Mutating a minibinder against a DUF7344 domain from Halorussus

The binder covered a mostly helical surface on a DUF7344 domain-containing protein from Halorussus. Two separate stretches of the target chain formed this surface, a patch of aromatic and other hydrophobic side chains bordered by charged ones. All structures and binding effects described here were computed rather than measured, and they may be mistaken.

Target sequence, possibly one domain of the full protein: MNHDSIRSGTGGDHALQNGRAVTTPSFDELFDLLAESRRRYALYTLIGTEDGLAEVEKLADEVAMWEARTGDEPITDSLHETIVEELRETHLPRLADADIVEYDERSDVVRYWRQPTLEEYLEHTHYKEFPDE

Starting binder, a 93-residue minibinder: DEIFEKLEGMTKGEVKDYVEDLAKDAIEYMEENGIKDRDYNLAFILEAGVDFFFENIDDDDDEDEYLSEDSIKFLTKLVKLLRDIQEKVLARQ

Folding the sequences together gives this model.
């Protein structure tokens, strides 16, 4: 059983999640992270999972499906491979450097840690990108 | 800083209108011209950030109040980025 109730510091402390300290990114950090559409789509996917876990290959499938909602191009194996490489080389390392995800390169698995401020900002970007959803 | 001083002299309601209009104009121009690249994504994220910011500083009905220095610093950065995007996009003519 997880006890989420304890905040023992000064007014500057952040919420704990599963015993891990969760920091709130600044608006500058959020802006920089969210400026790439494929990075937003990866986050939309991870936020929607129950445990925040995804294999990169499956995450790439979901990112491609998000992109298909905004364009007419078919989802191809070539597109999937491109998205996989971008996630591995650019997006997941960037998110990991910001302490938003843990990315295990050996298993090719990513874990998202709940970030309330990030999720609120993503609600705004999601609403603007997909206003009827 | 000219943008900072400009915003500092404006009420909350005036700043909100100014920044929202700036973002809306940039996005509308790009949509009308079929521009959906990184500059569009950036302007789009900046507009979402404006909405998020004003929701977080309270729904106070007193639009005649002035914004805090920290708020003006943040919004100054947003205005500069939106103007840079707008200039870059217009240069594509």
């Amino acid at each position: 059983m997880n006890h989420d109730s304890i905040r023992s510091g000064t007014g500057g402390d952040h919420a704990l999640q599963n015993g891990r300290a969760v920091t709130t990114p600044s608006f500058d950090e959020l802006f920089d992270l969210l400026a790439e559409s494929r990075r937003r789509y990866a986050l939309y996917t991870l936020i929607g999972t129950e445990d925040g876990l995804a294999e990169v290959e499956k995450l790439a499938d979901e990112v491609a499906m998000w992109e298909a909602r905004t364009g007419d191009e078919p989802i191809t194996d070539s597109l999937h491979e491109t998205i996989v490489e971008e996630l591995r080389e650019t997006h997941l390392p960037r998110l990991a450097d910001a302490d938003i995800v843990e990315y295990d390169e050996r298993s090719d698995v990513v874990r998202y840690w709940r970030q309330p401020t990030l999720e609120e900002y993503l609600e705004h970007t999601h609403y603007k990108e997909f206003p009827d959803e | 800083d000219e943008i900072f001083e400009k915003l500092e002299g404006m009420t909350k309601g005036e700043v909100k209108d100014y920044v929202e209009d700036l973002a809306k104009d940039a996005i509308e121009y790009m949509e009308e011209n079929g521009i959906k690249d990184r500059d569009y994504n950036l302007a789009f994220i900046l507009e979402a950030g404006v909405d998020f910011f004003f929701e977080n500083i309270d729904d106070d009905d007193d639009e005649d109040e002035y914004l805090s220095e920290d708020s003006i610093k943040f919004l100054t950065k947003l205005v500069k980025l939106l103007r840079d995007i707008q200039e870059k996009v217009l240069a594509r003519q």

The target's hydrophobic patch comprised Phe27, Phe31, Leu34 and Tyr121, with His124 and Thr125 alongside and Asp28, Glu36, Arg40, Glu120, Lys128 and Glu129 around the edge. The binder laid its third helix across the patch, while its fourth helix reached Phe27, Asp28 and Phe31. Mutations always refer to the binder. Each candidate was made from the current lead, the best design up to that point, and compared with it.

Candidate 1. If tested, Leu46Ile/Phe52Gln/Glu55His would be expected to come out far behind the current lead. On the third helix, Leu46 had rested on the target's Phe31, Glu55 had hydrogen-bonded to His124, and Phe52 had spanned Phe27, Thr117, Glu120, Tyr121 and His124. The variant could not be placed reliably on the target, so its new contacts were unknown. Putting a polar amide in place of such a well-connected ring was a plausible cause, although the three mutations were not separated.

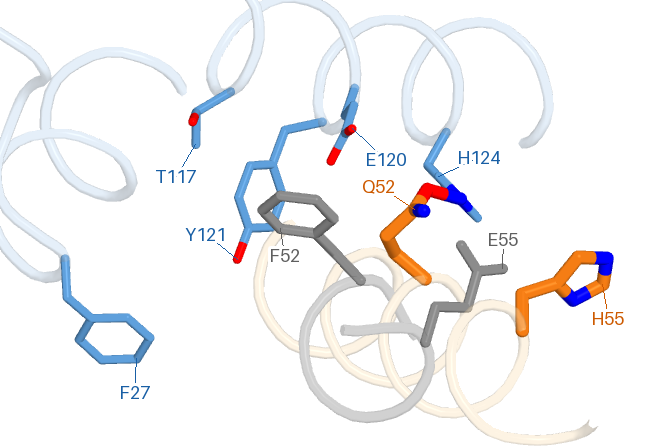
Phe52Gln and Glu55His near the target's Phe27, Glu120, Tyr121 and His124, with old side chains in gray, new ones in orange and target residues in blue. The close-ups each come from a single predicted structure, whose polar contacts are dashed; the text goes by what most predictions agree on, which may be fewer bonds.

Candidate 2. The predicted interaction between the target and the Phe44His/Ile45Leu/Phe53Met variant suffered badly. Ile45 had sat in the middle of the site, touching the target's Phe31, Leu34, Arg40, Tyr121 and Thr125. Phe44 had lain against Lys128 and Glu129, and Phe53 against Phe27. No dependable binding arrangement emerged. Leucine branches farther from the backbone than isoleucine, so even this mild-looking exchange may have spoiled the fit, but the loss of either phenylalanine could also have contributed.

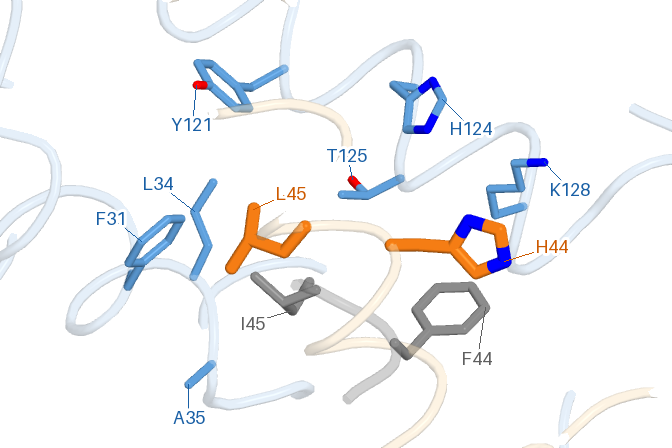
Ile45Leu and Phe44His with the target's Phe31, Leu34, Tyr121, Thr125 and Lys128.

Candidate 3. The modelled interaction made by Leu42Phe/Phe52Gln/Lys77Asn lost a great deal of strength against the current lead. Leu42 had touched the target's Phe31, and Lys77, on the fourth helix, had formed a salt bridge with Asp28, which neutral asparagine cannot do. The variant's position on the target was uncertain. Glutamine at 52 had now appeared in two poor candidates, making it a suspect without establishing its guilt.

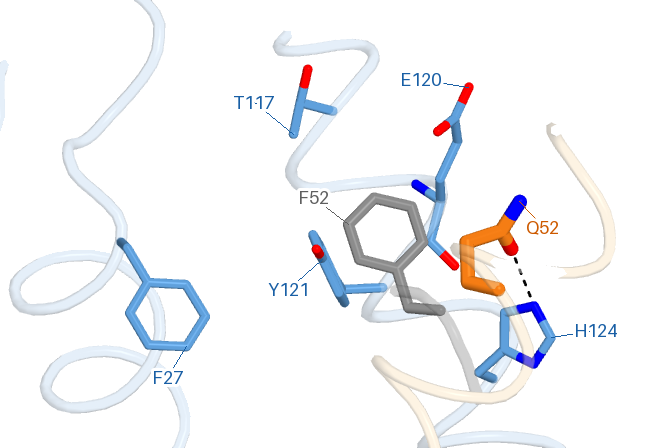
Phe52Gln with the target's Phe27, Thr117, Glu120, Tyr121 and His124.

Candidate 4. In a test, Ala48Tyr would be predicted to fall far behind the current lead. Ala48, on the binding face of the third helix, had nestled against the target's His124, Thr125 and Lys128, and with tyrosine there no convincing complex formed. When a side chain as short as alanine already reaches several partners, the backbones are usually close together. The ring probably had no room.

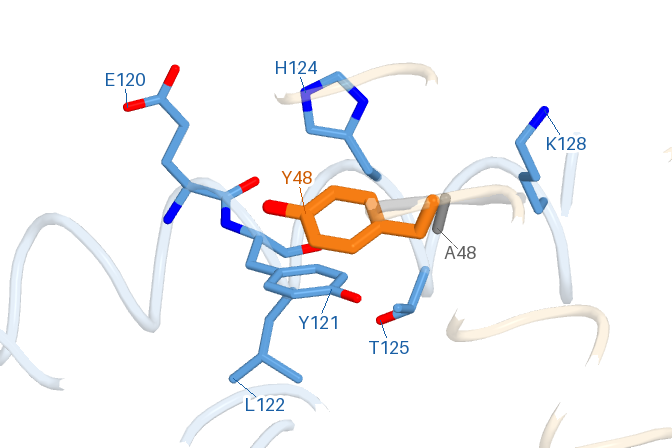
Ala48Tyr, with the variant laid onto the earlier design's pose, near the target's Tyr121, His124, Thr125 and Lys128.

Candidate 5. The computed interaction between the target and the Gly49Trp variant suffered. Gly49 had only grazed the target's Tyr121, and the tryptophan variant found no well-defined placement. A glycine at an interface can mark unfilled space, but whatever space lay here was apparently unsuited to the largest side chain.

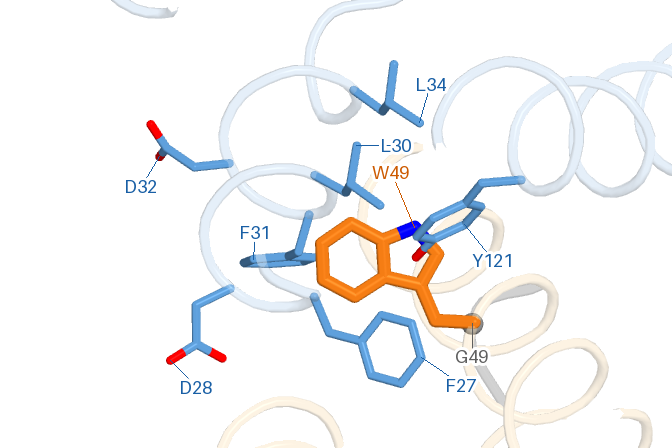
Gly49Trp, with the variant laid onto the earlier design's pose, near the target's Phe27, Leu30, Phe31 and Tyr121.

Candidate 6. The interaction made by Leu42Asp/Phe44Tyr/Glu55Gln was predicted to be much weaker than that of the current lead. The mutations put a charge where Leu42 had met the target's Phe31, added a hydroxyl to the ring beside Lys128 and Glu129, and neutralized the side chain that had bonded to His124. The modelled complex was too uncertain to interpret. Burying aspartate against an aromatic ring is generally costly, making it a likely, though untested, explanation.

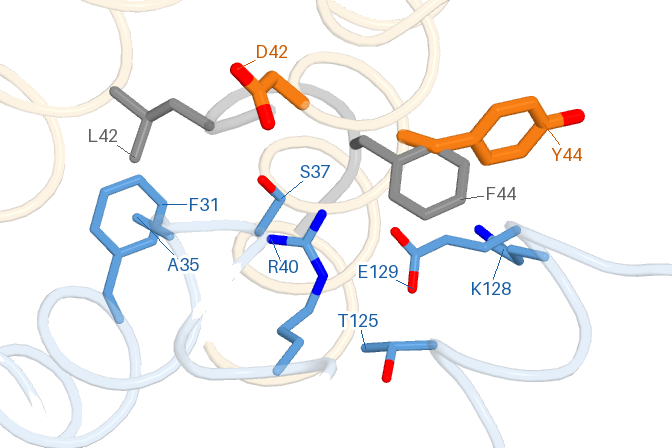
Phe44Tyr and Leu42Asp with the target's Phe31, Ala35, Lys128 and Glu129.

Candidate 7. If tested, Leu46Glu/Asp51Glu/Asn56Phe would be expected to trail the current lead by a wide margin. Asp51 had touched the target's His124 and paired with Lys128, while Asn56 had only brushed Glu120. Again no reliable placement was found. The mutation at 51 preserved the charge, whereas that at 46 introduced an acid where leucine had covered Phe31. The latter seemed the harsher change, but it was not tried alone.

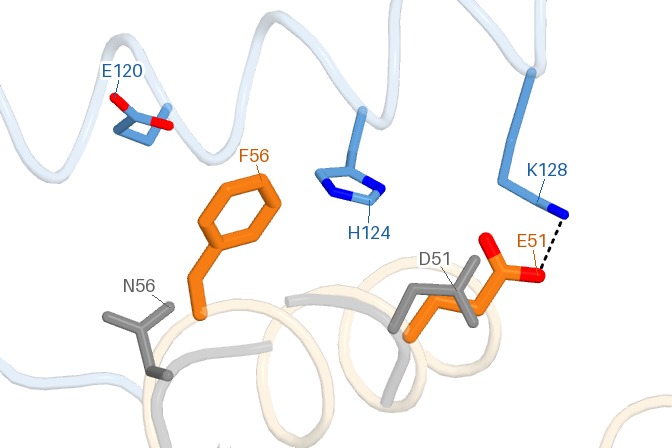
Asp51Glu and Asn56Phe with the target's Glu120, His124 and Lys128.

Candidate 8. The modelled interaction between the target and the Phe44Trp/Asp51Tyr/Lys77His variant suffered severely. These mutations removed the charged partners of the target's Lys128 and Asp28 at positions 51 and 77, and enlarged the ring next to Lys128 and Glu129. With no trustworthy complex to inspect, crowding could not be distinguished from lost charge pairing.

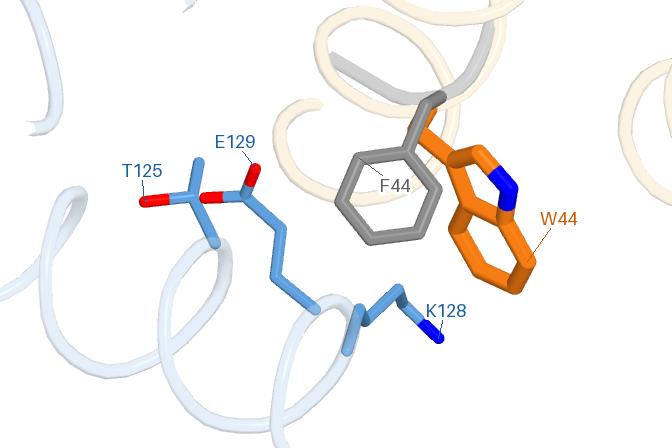
Phe44Trp, with the variant laid onto the earlier design's pose, beside the target's Thr125, Lys128 and Glu129.

Candidate 9. The predicted interaction made by Asn41Ser/Phe44Leu/Gly49Ala gained greatly in strength over the current lead, and all three mutations were carried forward. Asn41 had scarcely reached the target, but Ser41 hydrogen-bonded to its Arg40. Leu44 lay against Thr125 and Lys128, and the new methyl group of Ala49 met Phe27 and Tyr121. The binder also shifted: its Glu31 paired with the target's Lys128 and its Leu78 reached Phe27, while Ile45 lost contact with Arg40 and Thr125 and its backbone hydrogen bond to Tyr121. Alanine may have filled a gap too small for tryptophan, and it also favors a helix more than glycine does. Still, the gain belonged to the three mutations together.

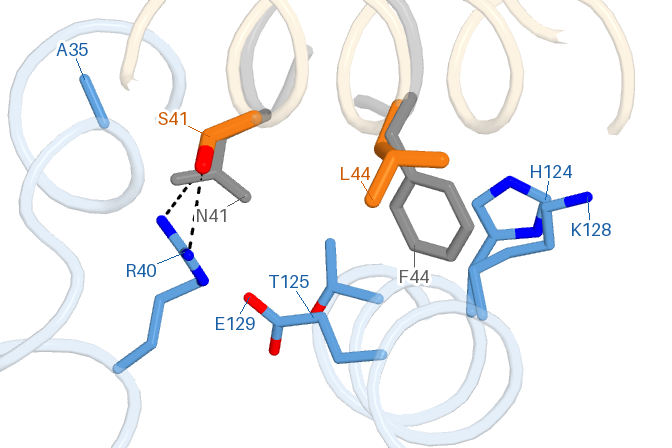
Phe44Leu and Asn41Ser, with the old binder laid onto the new pose, near the target's Arg40, Thr125, Lys128 and Glu129.

Candidate 10. In a test, Tyr40Ile would be expected to come out behind the current lead. Tyr40, on the third helix, had made only glancing contact with the target's Lys128, and isoleucine made no lasting contact at all. The binder moved, so that Lys128 paired with its Glu47 instead of its Glu31. Glu55 gained a hydrogen bond to His124, and Ala48 left Tyr121. These exchanges did not clearly explain the decline, though tyrosine may have helped position the binder indirectly.

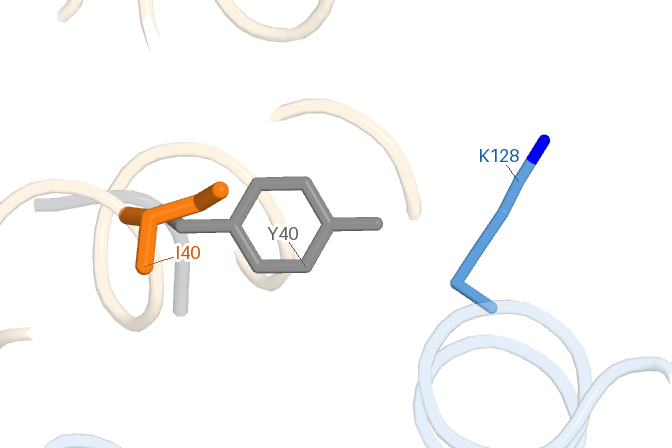
Tyr40Ile beside the target's Lys128.

Candidate 11. The computed interaction between the target and the Leu78Gln variant suffered heavily. Both leucine and glutamine, projecting from the fourth helix, touched the target's Phe27, and the binder's Arg38 even gained a contact with Ala35. The contacts alone therefore did not account for the loss. A polar amide was probably a poor cover for the ring, giving up water without receiving hydrogen bonds in return.

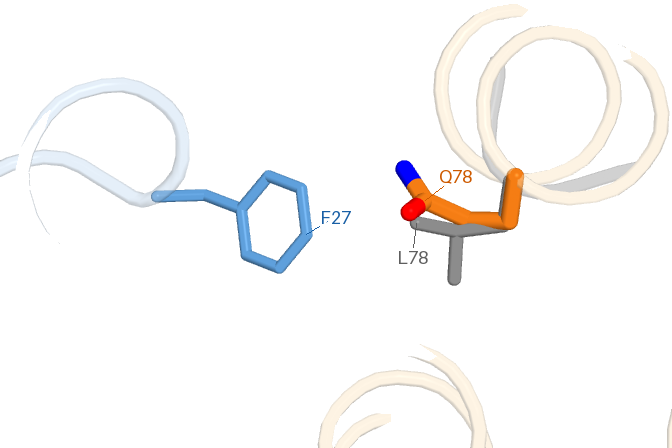
Leu78Gln beside the target's Phe27.

Candidate 12. The interaction made by Leu81Phe was predicted to lose strength against the current lead. Leu81, also on the fourth helix, had touched the target's Phe31, and phenylalanine reached both Phe31 and Phe27. Meanwhile, the salt bridge from the binder's Glu31 to Lys128 disappeared. The rigid ring may have fitted less comfortably despite its wider reach.

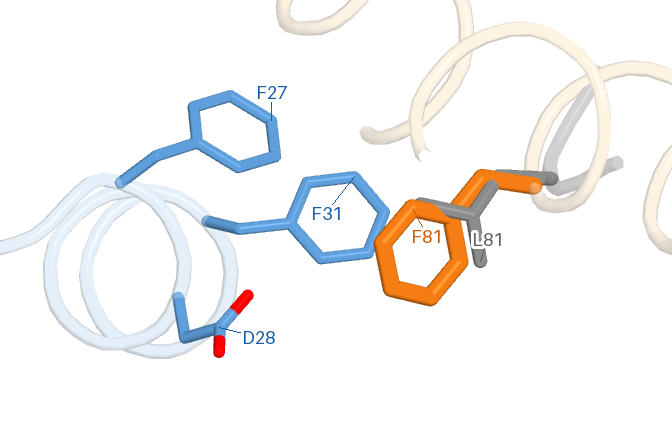
Leu81Phe with the target's Phe27, Asp28 and Phe31.

Candidate 13. If tested, Ala48Leu/Phe52Tyr/Asp70Glu would be predicted to land far behind the current lead. Leu48 kept alanine's contacts with the target's Tyr121 and His124. Tyr52 still lay against Glu120 and Tyr121 and added a hydrogen bond to Glu120, while position 70 had no steady partner before or after. Nothing in these contacts explained the drop. Crowding at 48 would agree with the result for Ala48Tyr, but the other mutations could not be cleared.

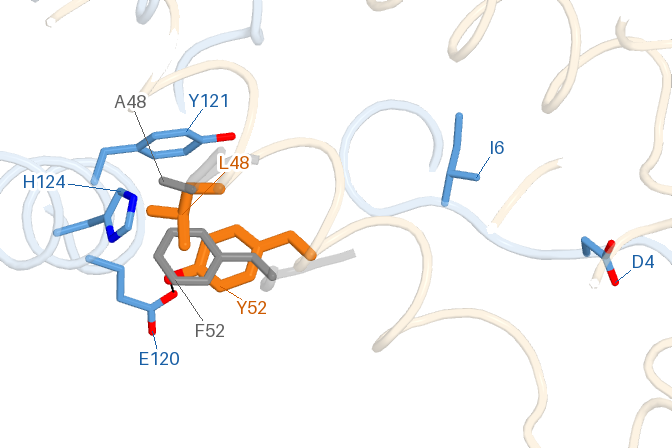
Phe52Tyr and Ala48Leu with the target's Glu120, Tyr121 and His124.

Candidate 14. The predicted interaction between the target and the Phe52Leu variant benefited, and this candidate became the current lead. Leucine retained the contacts with the target's Glu120 and Tyr121 and added His124. Elsewhere, Ser41 reached Ala35, Leu44 reached Glu129 and Glu55 hydrogen-bonded to His124, although the bridge between the binder's Glu31 and Lys128 was lost. This single mutation showed that position 52 did not need a ring. A smaller side chain that remained hydrophobic, unlike glutamine, probably let the helix settle more snugly.

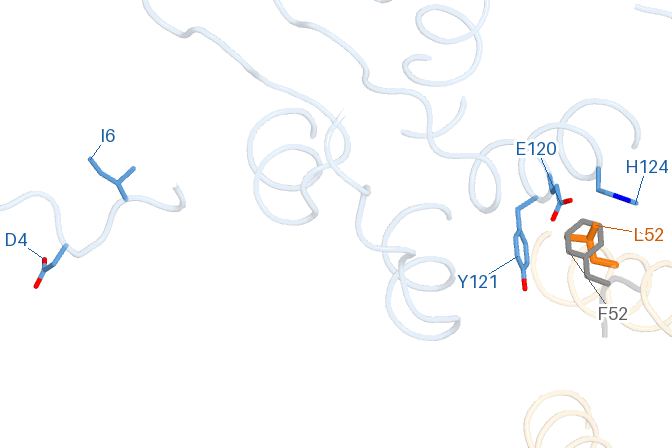
Phe52Leu with the target's Glu120, Tyr121 and His124.

Candidate 15. The modelled interaction made by Ile45Val/Asp51Val/Glu55Arg gained strength over the current lead, and all three mutations were kept. Val45 preserved the contacts with the target's Phe31, Leu34 and Tyr121, and Val51 touched His124 as aspartate had. Arg55 had no steady partner, but the binder's Glu47 took over hydrogen bonding to His124. Leu46 gained Phe27, while Leu52 lost His124. Valine, unlike leucine, retains isoleucine's branching next to the backbone, and removing two acids may have eased repulsion from the target's Glu120. Neither idea was tested separately.

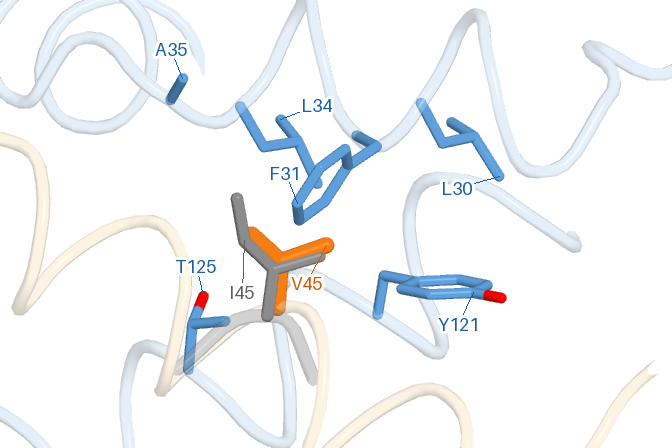
Ile45Val with the target's Phe31, Leu34 and Tyr121.

Candidate 16. In a test, Leu46Ile would be expected to come out about level with the current lead, and it was not adopted. Leucine had touched the target's Phe27 and Phe31. Isoleucine kept only Phe31, while Leu44 gained a contact with Lys128. The position seemed to tolerate either hydrophobic shape, which hinted that the other mutations had driven the loss in candidate 1, although that was a different background.

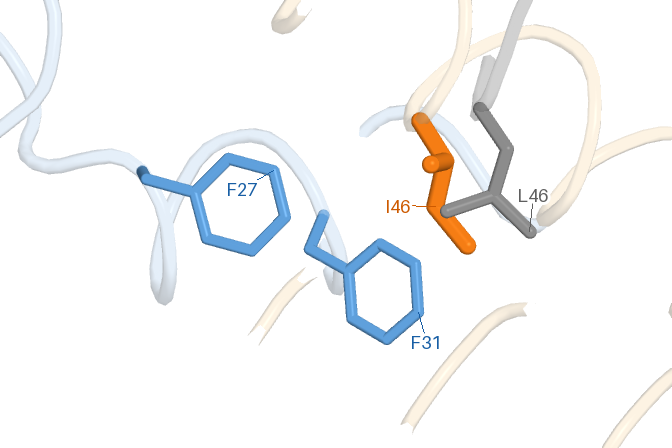
Leu46Ile with the target's Phe27 and Phe31.

The best design overall was candidate 15, carrying Asn41Ser/Phe44Leu/Ile45Val/Gly49Ala/Asp51Val/Phe52Leu/Glu55Arg. It was predicted to bind far better than the starting design, with a confidently modelled interface.

Final binder: DEIFEKLEGMTKGEVKDYVEDLAKDAIEYMEENGIKDRDYSLALVLEAAVVLFFRNIDDDDDEDEYLSEDSIKFLTKLVKLLRDIQEKVLARQ

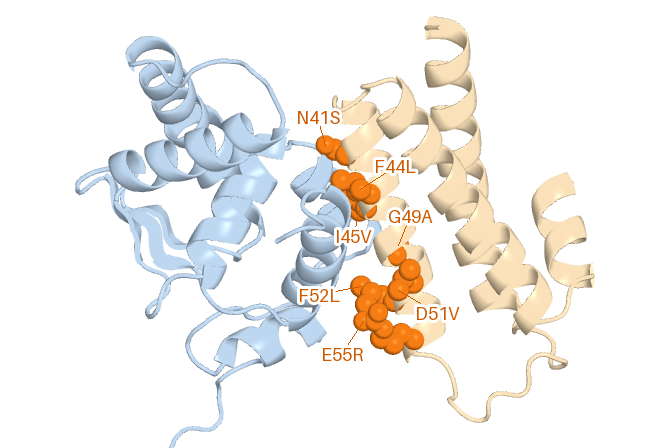
The whole final complex, with the target in pale blue, the binder in pale orange and the side chains that differ from the start as orange spheres.

The predictions favored a binder that covered the target's Phe27, Phe31, Leu34 and Tyr121 with mostly compact hydrophobic side chains. On the third helix, this meant leucine at 42, 44 and 52, valine at 45, leucine or isoleucine at 46, and alanine at the close approaches of 48 and 49. On the fourth, Phe74, Leu78 and Leu81 completed the cover.

At the rim, the favored design used polar partners: the binder's Arg38 for the target's Glu36, Ser41 for Arg40 and the Ala35 backbone, Glu47 for His124 and Lys128, and Lys77 for Asp28. Their individual value was not isolated, and neither was that of Val51 or Arg55.

The clearest predicted things to avoid were large rings at 48, 49 and 81, a polar amide at 78, and isoleucine in place of Tyr40. Acids at 42 or 46 and glutamine at 52 also looked unfavorable, though only in combination with other mutations. Overall, the predictions favored a close hydrophobic fit over added bulk.